# Reading the interface of a minibinder for a PaaX-like domain

The starting design is a helical minibinder of 63 residues, set against a bacterial transcriptional repressor PaaX-like central Cas2-like domain-containing protein. Nothing here has been made or assayed; all structures and binding effects are predictions.

Target sequence: MAFNNDLLTVLFRNTMSYKLLREFAHKRRQKEVKDSVLRTTLYRLRKQGLVVQKDGKWSITNLGKDFLKRKEKAKIWEHGLYDKSLRERDKNMIIAFDIPESERRKRDWLRVELRLLGFDPIQKSVWFGPYPLPREFIQSLGKLELITYLKFFRARKDEVV

Starting binder sequence: MSEREELKEIIKEEIESIEFVEKLLKKKNIEKTNGPNFKEFLKVILKEIKIILKILKKKLKKL

The two are predicted to dock like this:
Amino acid sequence: MAFNNDLLTVLFRNTMSYKLLREFAHKRRQKEVKDSVLRTTLYRLRKQGLVVQKDGKWSITNLGKDFLKRKEKAKIWEHGLYDKSLRERDKNMIIAFDIPESERRKRDWLRVELRLLGFDPIQKSVWFGPYPLPREFIQSLGKLELITYLKFFRARKDEVV
Amino acid sequence: MSEREELKEIIKEEIESIEFVEKLLKKKNIEKTNGPNFKEFLKVILKEIKIILKILKKKLKKL
């Protein structure tokens, strides 16, 4: 999930100080967020008219709410509140990877992402989970130059258990 | 930024996603490198993005 959308989601129903917003953003991302990143993101969102700051507190604008709703509609289509006529039936898959030790940080990233996508490990580098994959995951694999290390197989749960 | 301009940016992101997936589909030896089913999975992703793009373009027309 994009960091911009995390911030807009937290602010959707709440006006909050920077300190409280940082605590909620950390909780949603399950990791520490640098102040420089958070401030830069908030100021960019403000420049775009999606949030405002008043009396030391941040809140979402109506434009920001509409922006989040449009992004959620597109993601609903992609992430499973979708038109079932487009899905593959019995939709599970295996992802197997052989990432070199020199790329260990990317391998650790991949394992976290697979858990967030609902995959479970069968082996350390063989994971079983739902299909279809979000396009953002494929794009991240491209940016990290990981695609060449991954193999993707159709799978059924009764074949893996 | 207006609602119309923001929708145009979302549409641009969808077009870029299509281009990226199409580039992957054109790579030689994709089945050997990434397994026998990866091309099929990419085609499903591409079809879904194109449907979303059609919906977004229709919405832009109404604005």

The binder's first helix lies along the target helix bearing Arg135, Ile138 and Gln139. Its short second helix hydrogen-bonds to the target's backbone at a strand running from Leu150 to Arg154. Its third helix crosses the target's Phe152 and Tyr131 and continues toward Trp77.

Each candidate is made from the best design so far, the incumbent, and compared with it. Edits always refer to the binder.

## Salt bridges and aromatic contacts

The first candidate, E3R/E6Q/F38W, is set against the starting design, and the predicted advantage goes to the incumbent. Position 3 makes no steady contact either way, but neutral Gln6 gives up the salt bridge from Glu6 to the target's Arg70. Trp38, bulkier than Phe38, keeps the target's Phe152 while trading Ile147 for Ile138, and the binder shifts. Either the lost charge or the larger ring could be responsible.

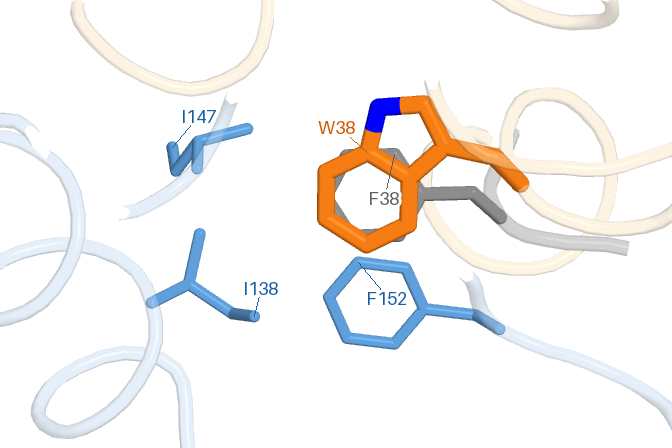
F38W beside the target's Ile138, Ile147 and Phe152, with the old side chain gray, the new one orange and target residues blue. Dashes in these pictures mark polar contacts in a single prediction; the description keeps to bonds found in a majority of the models.

In terms of predicted binding, E14D/L24D/K47R is a long step backward, leaving no reliable placement on the target. Position 47 had no steady contact to lose. Aspartate at 14 shortens the side chain that paired with the target's Arg135, while aspartate at 24 puts a charge where leucine met the target's Ile147. Both are plausible costs.

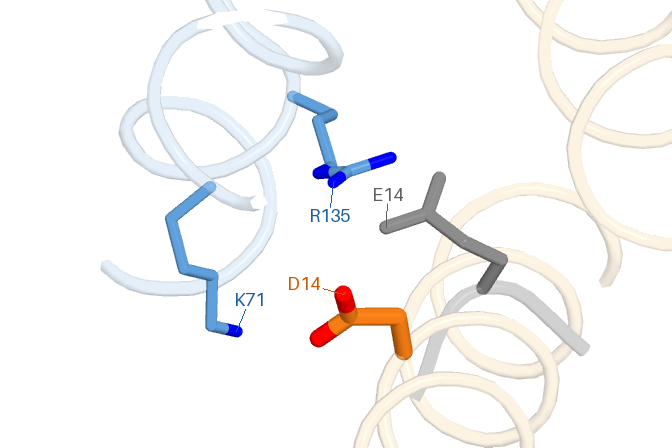
E14D, overlaid on the incumbent's pose, with the target's Lys71 and Arg135.

Introduced into the binder, F41Y lowers the predicted affinity. Phe41 nestles among the target's Met93, Tyr131, Phe152, Phe153 and Arg154. Tyr41 retains only Tyr131 from that group, turning toward Leu133 and Ile138 and hydrogen-bonding to the Leu133 backbone. The added hydroxyl apparently draws the ring out of a largely nonpolar site, and the new bond does not repay the loss.

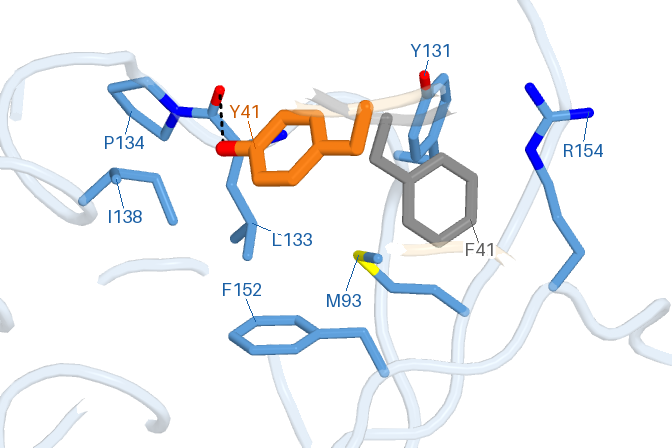
F41Y among target residues including Met93, Tyr131, Leu133 and Phe152.

## The strand edge and the first helix

For F20V/N34Y/P36V, predicted affinity is sharply down, and no bound arrangement can be trusted. In the incumbent, Phe20 covers the target's Ile138, Gln139 and Gly142, and Pro36 leans on its Phe153. Asn34 hydrogen-bonds to the target backbone at Ile147 and Leu150, while its own backbone pairs with Phe152. All three edits disturb working contacts, so none can be singled out.

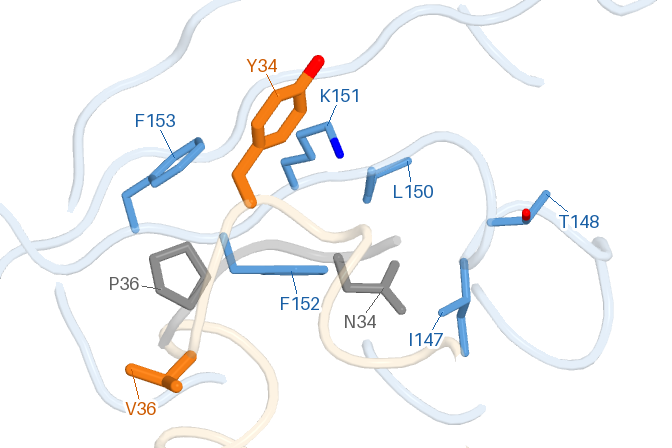
N34Y and P36V, overlaid on the incumbent's pose, near the target's Ile147, Leu150, Phe152 and Phe153.

The E13D candidate seems, in the model, to bind about as well as the incumbent, which stays. Neither Glu13 nor Asp13 makes a steady contact. The binder shifts, but shortening this acid has little apparent cost.

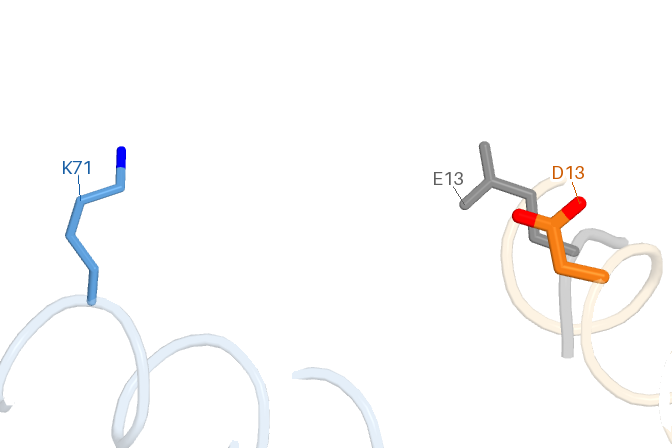
E13D with the target's Lys71.

With N34M the edit stands alone, and predicted binding worsens greatly. No credible complex emerges. Asparagine's amide can donate and accept hydrogen bonds, which suits the exposed backbone at the target's Ile147 and Leu150; methionine has no comparable group. Those bonds probably help fix the binder against the strand.

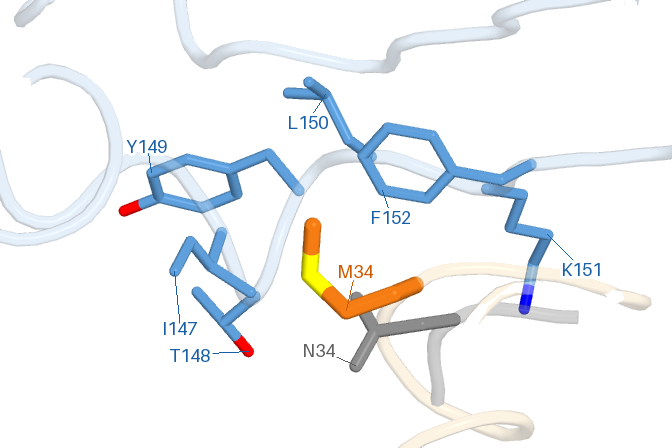
N34M, overlaid on the incumbent's pose, beside the target segment from Ile147 to Phe152.

Between E13M/S17Q and the incumbent, the prediction strongly favors the incumbent, and the candidate finds no dependable position. Met13 removes a charge that had no steady partner. Gln17 replaces a small serine that hydrogen-bonded to the target's Gln139. The longer side chain may crowd the facing helix, although the two edits are not separated.

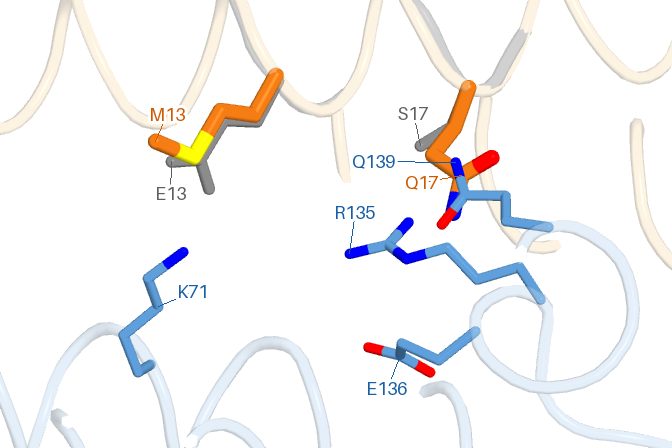
S17Q and E13M, overlaid on the incumbent's pose, with the target's Lys71, Arg135, Glu136 and Gln139.

As far as predicted binding goes, S17A is an improvement, and it becomes the incumbent. The serine's hydrogen bond to the target's Gln139 disappears, and the alanine methyl rests against Arg135. Alanine favors helices and needs no polar partner, so a close, simple fit may be worth more here than that bond.

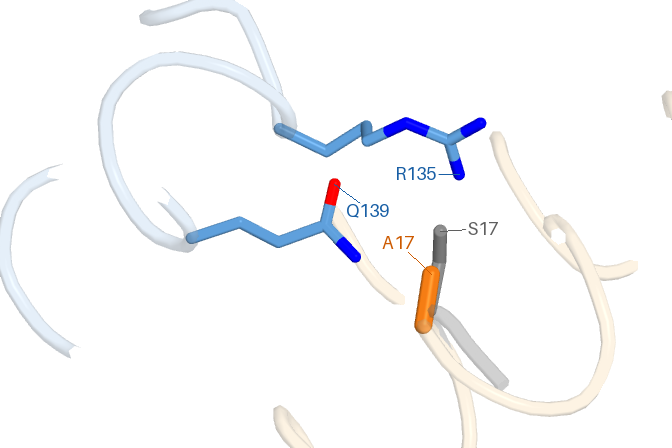
S17A with the target's Arg135 and Gln139.

## Along the two long helices

Placed in this new incumbent, E48I severely compromises the predicted affinity. Glu48 lies against the target's Trp77, but with Ile48 the complex cannot be modelled with confidence. Isoleucine might look a natural partner for tryptophan, yet it is branched near the backbone and uncharged. The contacts do not show which difference matters.

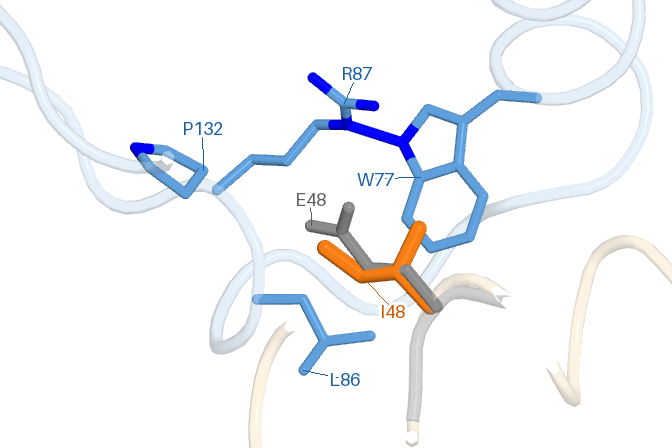
E48I, overlaid on the incumbent's pose, near the target's Trp77, Leu86, Arg87 and Pro132.

A17F/E48Y also brings predicted affinity well down. Phe17 spreads across the target's Arg135, Ile138 and Gln139, while Tyr48 leaves Trp77 for Tyr82 and Ser85. Meanwhile the binder's Phe20 loses Gln139, its Ile45 loses Arg135 and Ile138, and its Glu14 approaches the like-charged Glu78 of the target. The new rings seem to gain contacts at the expense of established ones.

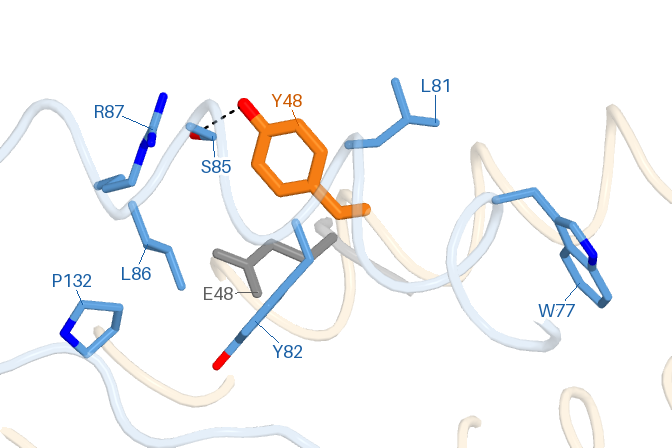
E48Y among target residues including Trp77, Tyr82 and Ser85.

The V21F/N37D candidate appears to have a higher computed affinity than the incumbent, and both edits are carried forward. Val21 had no steady contact, whereas Phe21 reaches the target's Arg135, Ile138 and Gln139. This is the patch Phe17 touched, now approached from one helical turn farther along. Asp37 preserves the asparagine's contacts with the target's Phe153 and Arg154, including the hydrogen bond to the Arg154 backbone, and brings a negative charge near that arginine. Either edit could supply the gain, which comes even though the binder's Phe41 lets go of Phe153 and its Ile45 of Ile138.

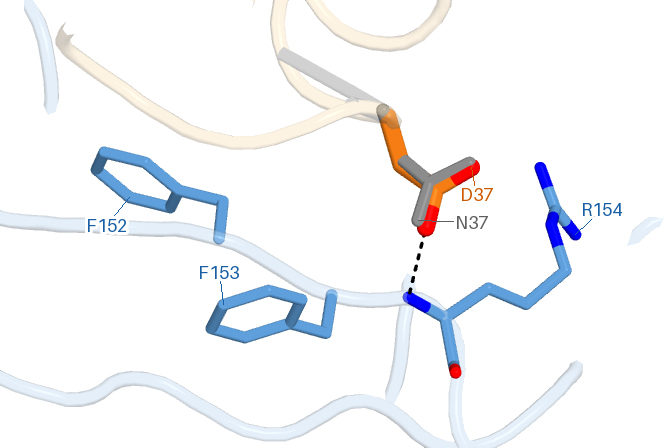
N37D with the target's Phe152, Phe153 and Arg154.

## The second helix and its neighbors

When T33I is the only edit, predicted binding holds, and the incumbent is retained. Isoleucine, like threonine, touches the target's Thr148 and keeps a backbone hydrogen bond to Lys151. That bond does not use the side chain, which probably explains why the hydroxyl is dispensable.

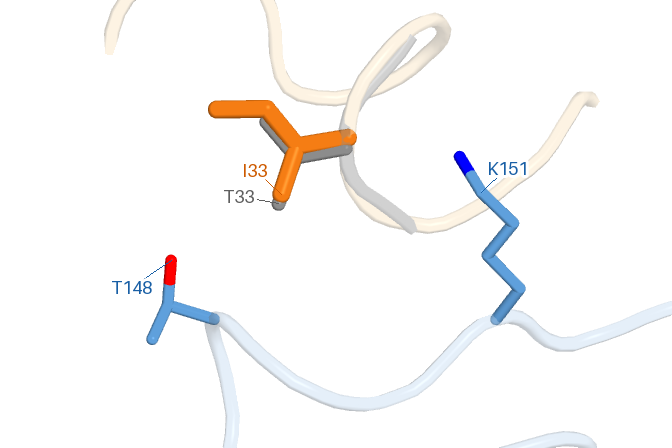
T33I with the target's Thr148 and Lys151, the old binder overlaid on the new pose.

Comparing N34I/F41Q with the incumbent gives the incumbent a large predicted advantage. Ile34 touches the target's Phe152 but makes none of the asparagine's hydrogen bonds. Gln41 abandons the target's Met93, Phe152 and Arg154 and bonds to the Leu133 backbone, as Tyr41 did. The binder shifts, losing the bond from its Thr33 to Lys151 and the contacts of its Pro36 and Asp37 with Phe153. This loosening along the strand fits the N34M result, though Gln41 may contribute.

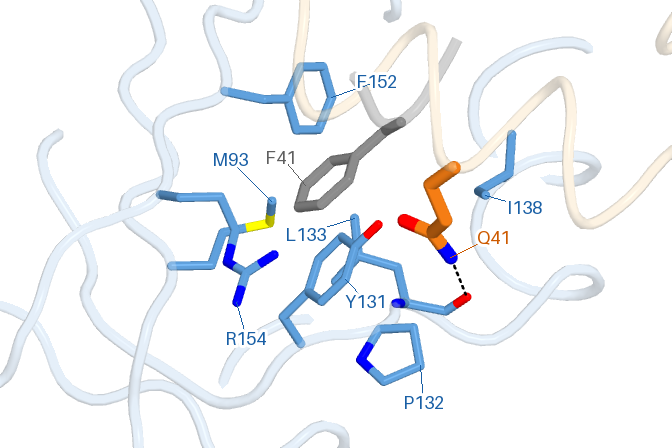
F41Q among target residues including Met93, Tyr131, Leu133 and Phe152.

## Around the target's Arg135 and Tyr131

For predicted binding, A17R is a major step back from the incumbent. Ala17 now only grazes the target's Arg135 and Gln139. Arg17 hydrogen-bonds to Gln139, but it also brings a positive charge close to Arg135, and the binder shifts. Repulsion and crowding are both likely. Every candidate with a large residue here has fared poorly, whatever its chemistry.

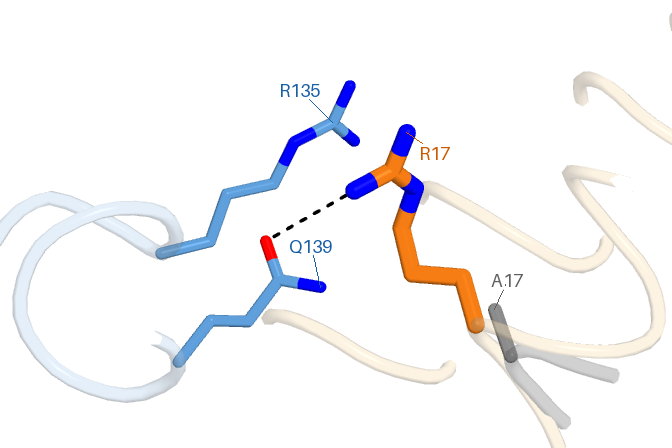
A17R with the target's Arg135 and Gln139, the old binder overlaid on the new pose.

Adding M1F/P36N/E48R to the incumbent weakens the predicted affinity. Position 1 has no steady contact before or after. Asn36 only brushes the target's Phe152 and Phe153, where proline sat against Phe153. Glu48 has no steady partner in this incumbent, and Arg48 scarcely reaches the target's Pro132. Losing the proline's fit and rigidity may matter, as may the charge reversal.

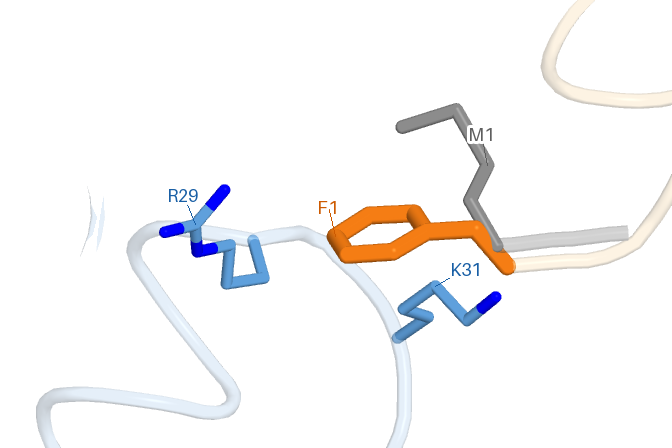
M1F with the target's Arg29 and Lys31, the old binder overlaid on the new pose.

With T33I/F41I/I45T, predicted affinity is up, and the candidate replaces the incumbent. Ile33 preserves the threonine's contacts. Ile41 keeps the target's Tyr131 and Arg154 while releasing Met93 and Phe152, and Thr45 meets the target's Arg135 as Ile45 did. Since T33I alone made no difference, the gain probably involves position 41, position 45 or both. Smaller side chains may let the helix settle more comfortably, but the contacts alone do not explain the result.

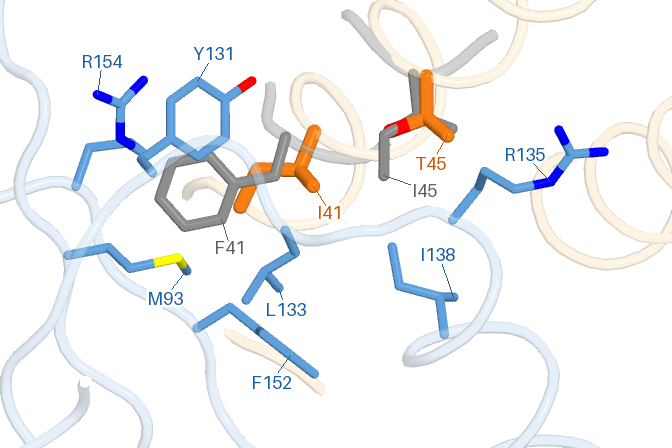
F41I and I45T among target residues including Tyr131, Arg135, Phe152 and Arg154.

## The assembled interface

The best design overall carries S17A/V21F/T33I/N37D/F41I/I45T. It is predicted to bind far better than the starting design, and its interface is modelled with confidence.

Final binder sequence: MSEREELKEIIKEEIEAIEFFEKLLKKKNIEKINGPDFKEILKVTLKEIKIILKILKKKLKKL

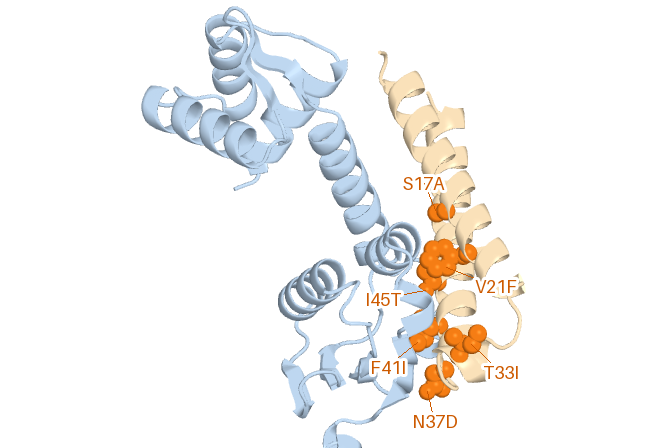
The final complex, with the target pale blue, the binder pale orange and side chains that differ from the start shown as orange spheres.

At the target's strand edge, the predictions favor asparagine at binder position 34, hydrogen-bonding to the backbone of Ile147 and Leu150. Methionine there is very costly, and candidates containing tyrosine or isoleucine fare no better. Position 33 accepts threonine or isoleucine, while Pro36 and Asp37 sit against the target's Phe153.

Against the target helix bearing Arg135, the favored pattern is a small alanine at 17, with the rings of Phe20 and Phe21 covering Ile138 and Gln139. The binder's Leu24 and Phe38 shield the target's Ile147, although neither was tested alone. Position 41 appears to suit a nonpolar side chain, phenylalanine or isoleucine, and threonine serves at 45.

Binder glutamates complement the target's positive charges: Glu9 pairs with Lys69, Glu13 with Lys73, and Glu14 with Lys73 and Arg135. Farther along, the binder's Ile51, Ile52, Ile55 and Leu56 cover the target patch formed by Ile76, Trp77, Leu81 and Tyr82. Glu48, also against Trp77, is best retained.

The predictions argue against bulk or positive charge at 17, polar groups at 41 and loss of the amide at 34. On this target, a new hydrogen bond appears to be a poor trade when it displaces a side chain that already fits.